# Reading a minibinder interface on a TauD/TfdA-like protein

The starting design is a 63-residue minibinder with three helices, set against a TauD/TfdA-like domain-containing protein from Pseudomonadota.

Target sequence: MEDAMKITQLSNVMGAEVTGVDLSQPLSSNDRRQLYQAFLDHLLLCVRDQRFADVGVFLDAARNFGEPKVQHLESYRSDKNPEAGVVSSEDRDVKDGKRIIRGTMFHTDESFIAAPPKATVLYAVQIPGRGGDTRYVNMRRAYEALDDRTKEEIDKLTAIHYYGKKREGRKVPSLTDEQMKSTPPVEHPVVRKHEETGVKALYVHETMTDYIVSMEPSASEALLRRLYDHSAHNPQFQYHHQWRTGDFVIWDNRATLHAATADYAENERRLMYRTMIKGRPTR

Starting binder: FNFEEDFNKLRDHFREVLKGYGVSDETIEELIKQARKEAEKKNFKSFPELLSFMLLFFMEYVQ

Predicted starting complex, target first:
Amino acid sequence: MEDAMKITQLSNVMGAEVTGVDLSQPLSSNDRRQLYQAFLDHLLLCVRDQRFADVGVFLDAARNFGEPKVQHLESYRSDKNPEAGVVSSEDRDVKDGKRIIRGTMFHTDESFIAAPPKATVLYAVQIPGRGGDTRYVNMRRAYEALDDRTKEEIDKLTAIHYYGKKREGRKVPSLTDEQMKSTPPVEHPVVRKHEETGVKALYVHETMTDYIVSMEPSASEALLRRLYDHSAHNPQFQYHHQWRTGDFVIWDNRATLHAATADYAENERRLMYRTMIKGRPTR
Amino acid sequence: FNFEEDFNKLRDHFREVLKGYGVSDETIEELIKQARKEAEKKNFKSFPELLSFMLLFFMEYVQ
Repeated sequence: MEDAMKITQLSNVMGAEVTGVDLSQPLSSNDRRQLYQAFLDHLLLCVRDQRFADVGVFLDAARNFGEPKVQHLESYRSDKNPEAGVVSSEDRDVKDGKRIIRGTMFHTDESFIAAPPKATVLYAVQIPGRGGDTRYVNMRRAYEALDDRTKEEIDKLTAIHYYGKKREGRKVPSLTDEQMKSTPPVEHPVVRKHEETGVKALYVHETMTDYIVSMEPSASEALLRRLYDHSAHNPQFQYHHQWRTGDFVIWDNRATLHAATADYAENERRLMYRTMIKGRPTR
Repeated sequence: FNFEEDFNKLRDHFREVLKGYGVSDETIEELIKQARKEAEKKNFKSFPELLSFMLLFFMEYVQ
């Protein structure tokens, strides 16, 4: 029996390219297992040349990796497929009609909730001729590269993740203490142990990580800055994905950060289907 | 739980959150209108349910 599925490295940092498989069709148990293990090993898979007839087929393909989450914001989704969203460069600001490009700061999705999605999936429906890369950071390798003293310093620390943290001097009106108890800022470990592999990764990002719980505010800020400079701001841990139409990309939110790049022409179209795969509470 | 009162408190809270992400006032108001329409369909019975919905709704926009 010929085996057309091929898995090769995308870079020296992270990611594997997959060719010779059609995710619109049921996979053998062996192919599913190989794909999932490659996802765990490489933190990102890019399955090339996919042609999904609709969002439902995309969601079925994503189900090979886990259970999709219901999406709450609706934009160009199928009425029958609440688990899928659309990310479009045709989204325009109501005020001035300018193009909106979302997610341009390094982040991991939904760290402001107790059980963040383990993975996010994008399918490239249409890609600009140039630009529009997604940038990733290998936070597993960033942790591995820390010296032993720093690892000991941070291995037992936790940090608050909060969607409403102060940004560029802007204060967000607080909910009362009683209201906060219903959906409090979420405490996550600074070093996350992957629930499926046991491997450690840094779990901090400038977008939602507010402060380290057990530290004086200025010390917390200094340590987080040091960690960001070591990890997200360090090109040695970055992989830049150059999209092709038909790319199905899944990445592990538990061990990576990502950011969109707003560097393609205003009149070019970038259109993606998106879903997120349910995760478990940290630790 | 009073939907009108609680939605308005959360609206004011998320308005400022979205401004912090650089979303324009006009787009924020459109997003709030859409969130209200969806929340009314869902018929939430508690503040935690309403808050969880609005949080995910607005954060999906900025992510």

Helix 1 of the binder lies along the target's Tyr163 and its loop from Arg170 to Leu175. Helix 2 and the turn before it reach the target's Asp93, while helix 3 runs past the target's Phe112, His72 and Leu73. All structures and binding outcomes here come from computation, not measurement. Each step makes one substitution in the current lead, the best design so far.

## 1. Phe14 to Tyr

What happens when the binder's Phe14, in helix 1, becomes Tyr? The model rates the variant far less likely to bind. Phe14 rests against the target's Tyr163, but with Tyr the binder cannot be placed reliably. The added hydroxyl may be unwelcome in a close nonpolar fit.

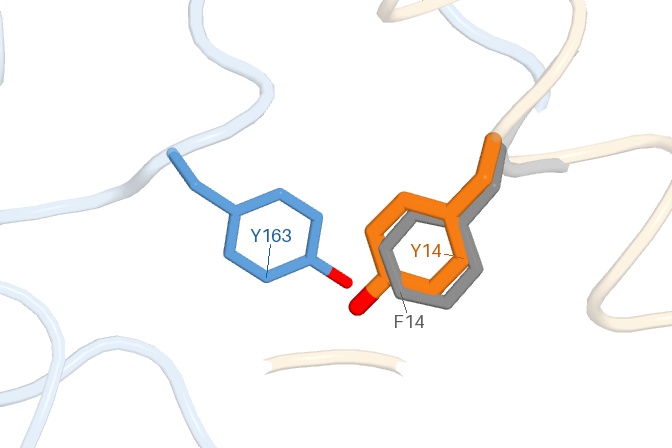
Phe14 to Tyr, overlaid on the earlier pose near Tyr163, with the old side chain gray, the new one orange and target residues blue. These views use one predicted model apiece and draw its polar contacts as dashes; a bond that most other predictions lack is treated as absent in the text.

## 2. Glu16 to Phe

How does Phe fare in place of Glu16, also in helix 1? Predicted binding becomes far less likely. Glu16 forms a salt bridge with the target's Arg170 and touches Pro173, whereas the variant has no dependable pose. Losing the charge or adding a bulky ring could be responsible.

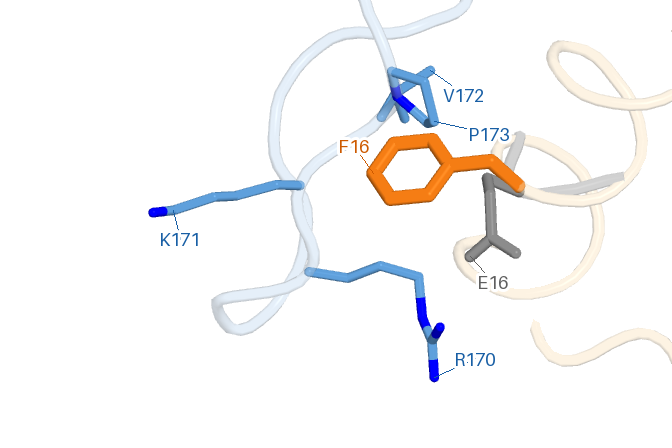
Glu16 to Phe, overlaid on the earlier pose beside the target's Arg170, Lys171, Val172 and Pro173.

## 3. Leu55 to Ala

What follows from changing Leu55, in helix 3, to Ala? This design is more likely to bind, by the model, and becomes the current lead. Leu55 touches the target's Phe112 and Tyr163, and Ala keeps the Tyr163 contact.

Elsewhere, the binder's Lys41 gains a salt bridge with the target's Glu74, Met59 reaches Met208, and the backbone of Gln63 hydrogen-bonds to Arg274. A smaller side chain may let the helix settle more comfortably.

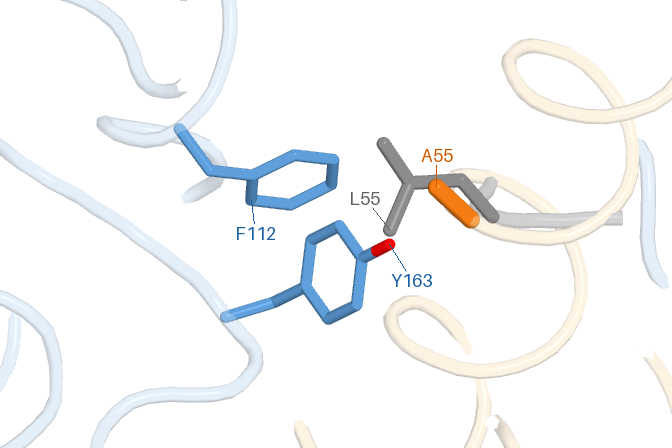
Leu55 to Ala, with the target's Phe112 and Tyr163.

## 4. Phe53 to Asn

What does Asn do at Phe53, in the same helix? The computed likelihood of binding stays about level, and the lead keeps Phe. The ring lies against the target's His72, which Asn only grazes, so this contact seems to contribute little.

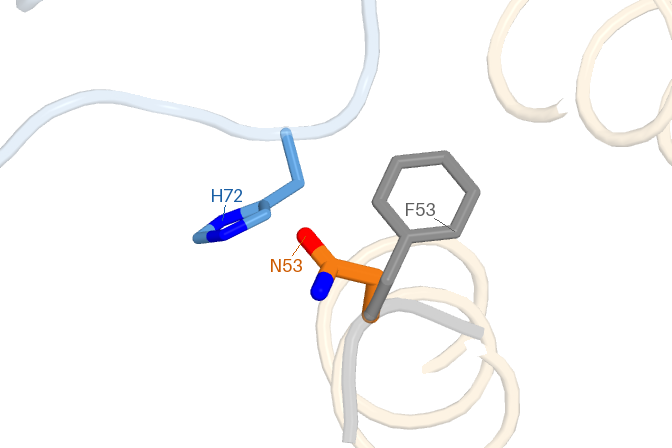
Phe53 to Asn, next to the target's His72.

## 5. Val23 to Lys

How does the design respond when Val23, in the turn after helix 1, becomes Lys? It is far less likely to bind, according to the model. Val23 only brushes the target's Asp93, yet the variant has no trustworthy placement. The contacts do not explain this, though Val may help hold the binder's own turn in shape.

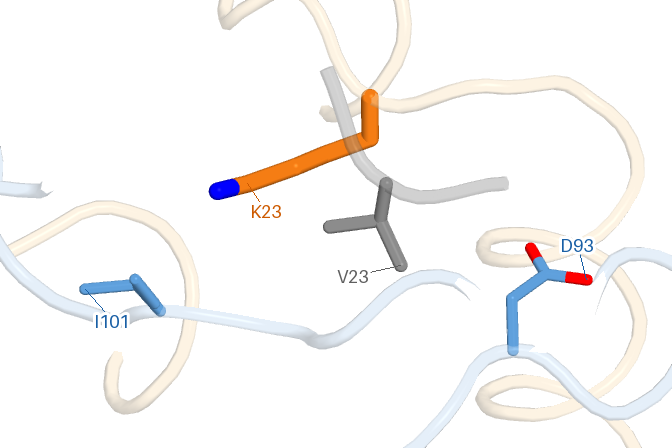
Val23 to Lys, near the target's Asp93 and Ile101.

## 6. Phe14 to Arg

What if Phe14 becomes Arg? The predicted chance of binding falls steeply. The ring that meets the target's Tyr163 is gone, and no reliable pose emerges. Both Tyr and Arg bring polar groups to this spot, suggesting that it prefers a purely nonpolar side chain.

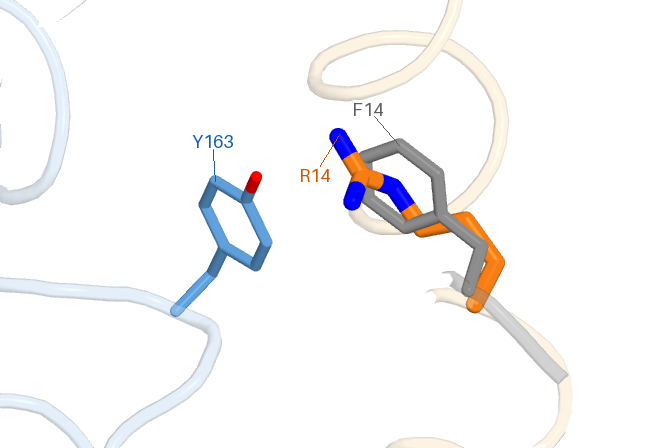
Phe14 to Arg, overlaid on the earlier pose near the target's Tyr163.

## 7. Lys41 to His

Where does replacing Lys41, in helix 2, with His leave the design? The model finds it less likely to bind. Lys41 pairs with the target's Glu74, while His, shorter and mostly uncharged, finds no lasting partner.

The binder's Glu26 picks up the target's Val94 and Lys95, but Ser24 and Thr27 lose contacts with Asp93, and Gln63 loses its bond to Arg274. The cost may therefore extend beyond the salt bridge.

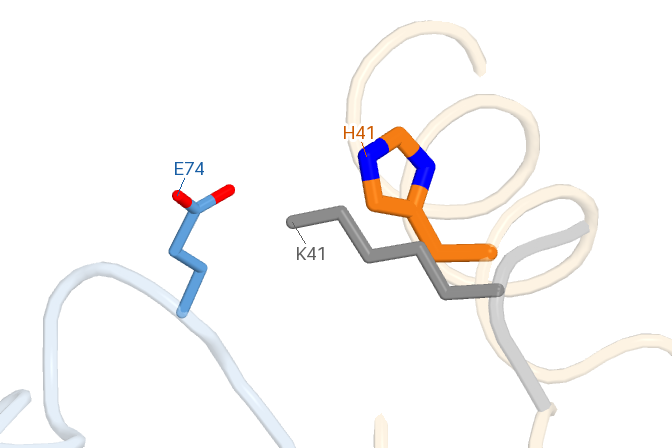
Lys41 to His, beside the target's Glu74.

## 8. Phe57 to Gln

What comes of swapping Phe57, in helix 3, for Gln? Binding is far less likely in the model. Phe57 sits against the target's His72 and Leu73, and the Gln variant yields no convincing complex. A flexible amide is probably a poor stand-in for a broad hydrophobic face.

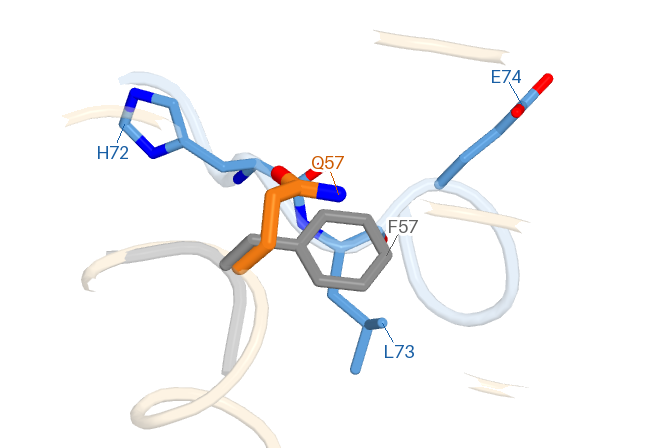
Phe57 to Gln, overlaid on the earlier pose by the target's His72, Leu73 and Glu74.

## 9. Phe14 to Tyr

How does Phe14 to Tyr behave now that the lead carries Ala55? Once again, the model makes binding far less likely. The variant cannot be positioned with confidence, so trimming residue 55, which also touches the target's Tyr163, does not appear to accommodate the hydroxyl.

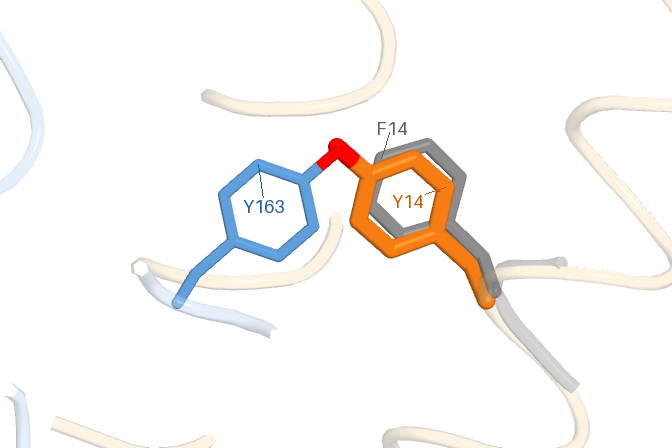
Phe14 to Tyr, overlaid on the lead's pose near the target's Tyr163.

## 10. Phe57 to Asn

What is the effect of Asn at Phe57? This variant is predicted to be far less likely to bind. As with Gln, there is no credible pose to replace the one with Phe against the target's His72 and Leu73. Amides of either length seem to lack the nonpolar bulk needed here.

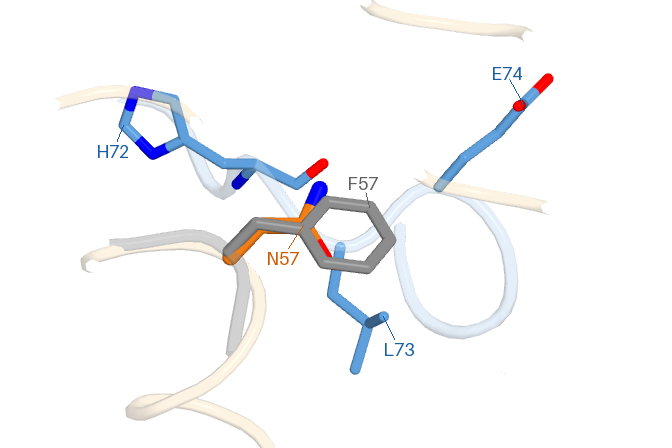
Phe57 to Asn, overlaid on the earlier pose by the target's His72, Leu73 and Glu74.

## 11. Ala55 to Tyr

What happens if Ala55 becomes Tyr? Its modelled prospects of binding drop sharply. Ala fits against the target's Tyr163, whereas the variant finds no dependable placement. With Ala ahead of Leu and Tyr far behind Ala, space here looks tight.

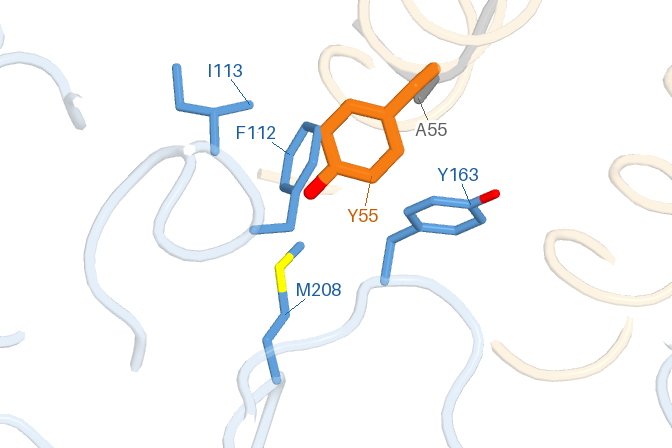
Ala55 to Tyr, overlaid on the earlier pose among the target's Phe112, Ile113, Tyr163 and Met208.

## 12. Glu60 to Arg

How does Arg compare with Glu60, late in helix 3? By the model, it leaves the design far less likely to bind. Glu60 lies against the target's Gln71 and His72 and hydrogen-bonds to His72 and the backbone of His72 and Leu73, despite the like charge of Glu110 nearby.

Arg forms a salt bridge with Glu110 and bonds to the Val70 backbone, but gives up those hydrogen bonds and approaches the positive Lys69. Other contacts go too, including the binder's Lys41 with Glu74. A carboxylate accepting backbone hydrogen bonds is apparently worth more than the new charge pair.

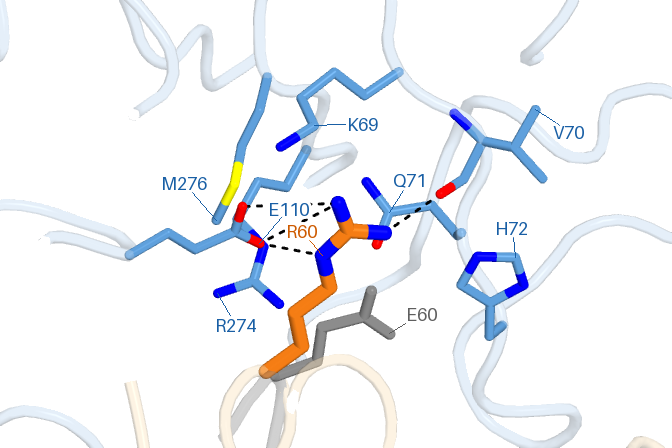
Glu60 to Arg, among the target's Lys69, Val70, Gln71, His72, Glu110, Arg274 and Met276.

## 13. Leu31 to Phe

What results when Leu31, in helix 2, becomes Phe? The prediction shifts to less likely to bind. Leu scarcely reaches the target's Leu73, while Phe meets both Leu73 and Tyr76, and the binder's Tyr61 gains Ile100. However, Ser24 and Thr27 lose contacts with the target's Asp93. The ring may nudge helix 2 out of position.

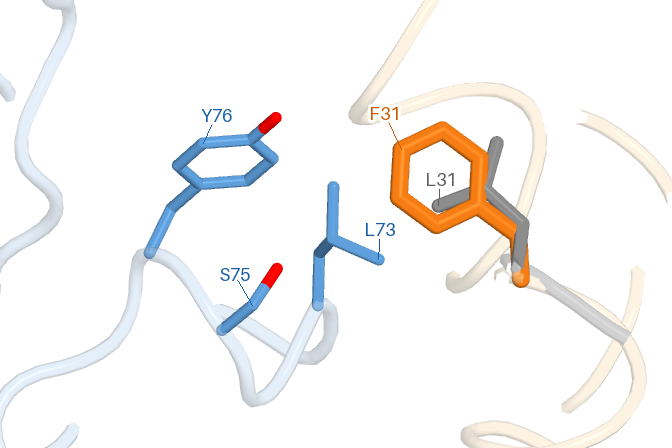
Leu31 to Phe, near the target's Leu73, Ser75 and Tyr76.

## 14. Ser52 to Glu

What does changing Ser52, in helix 3, to Glu bring? The model judges the design more likely to bind, making it the current lead. Neither residue holds a persistent contact with the target. The binder's Phe47 gains the target's Leu175 and Thr183, while Leu10 and Leu51 lose Leu175. These shifts do not clearly explain the gain, though Glu generally favors helices more than Ser does.

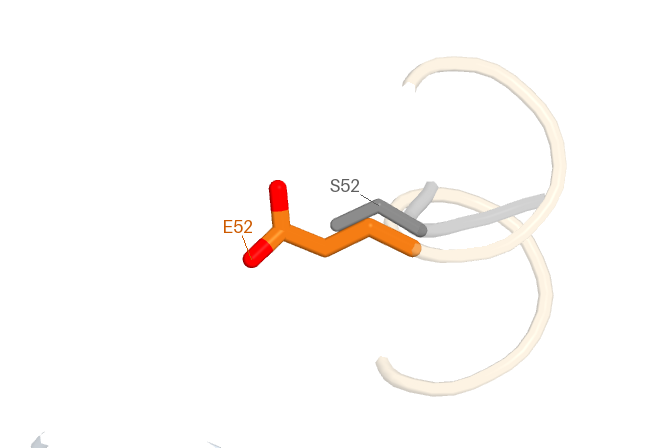
Ser52 to Glu, with no target residue close enough to be drawn.

## 15. Leu56 to Ala

How does the design fare with Ala in place of Leu56, in helix 3? It is computed to be less likely to bind, so Leu stays. Leu56 spans the target's His72, Glu110, Phe112 and Ile113, while Ala retains only His72. The binder's Ser24 and Thr27 also lose contacts with Asp93, and Pro48 leaves Ser182. Leu probably fills space that Ala leaves empty.

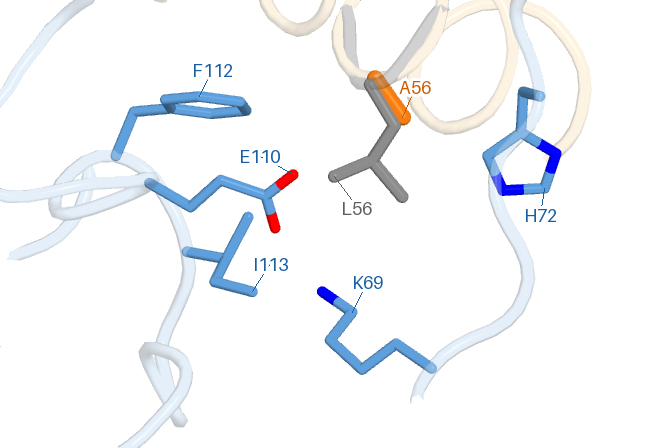
Leu56 to Ala, with the target's Lys69, His72, Glu110, Phe112 and Ile113.

## What the predictions favor

The best design overall comes from step 14 and carries Leu55 to Ala and Ser52 to Glu. The model rates it far more likely to bind than the start and is confident of its interface.

Final binder: FNFEEDFNKLRDHFREVLKGYGVSDETIEELIKQARKEAEKKNFKSFPELLEFMALFFMEYVQ

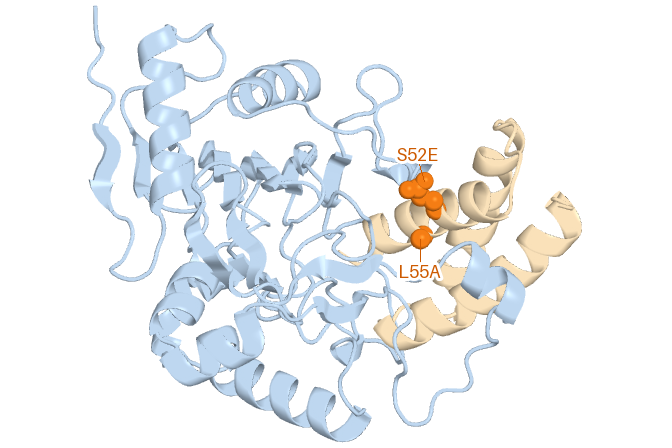
The final complex, with the target pale blue, the binder pale orange and the side chains that differ from the start as orange spheres.

The predictions favor a closely fitted, largely nonpolar center. On the binder, that means Phe14 against the target's Tyr163, Phe57 against His72 and Leu73, and Leu56 reaching Phe112 and Ile113. Position 55, beside Phe112 and Tyr163 in the final model, does best with little Ala, while position 53 tolerates Asn.

Around this center, they favor Glu60 bonding to the target's His72 and Leu73 backbone, and Glu at 52, away from direct contact. Glu16, Val23 and Lys41 each outperform the replacement tried, although the salt bridges of Glu16 and Lys41 are absent from the final model. Contacts from the binder's Ser24 and Thr27 to the target's Asp93 fade in several variants predicted to be weaker, so they seem worth preserving.

The changes to avoid, by the model, are polar groups at 14 and 57, large rings at 16, 31 and 55, trimming 56, and positive charge at 23 or 60.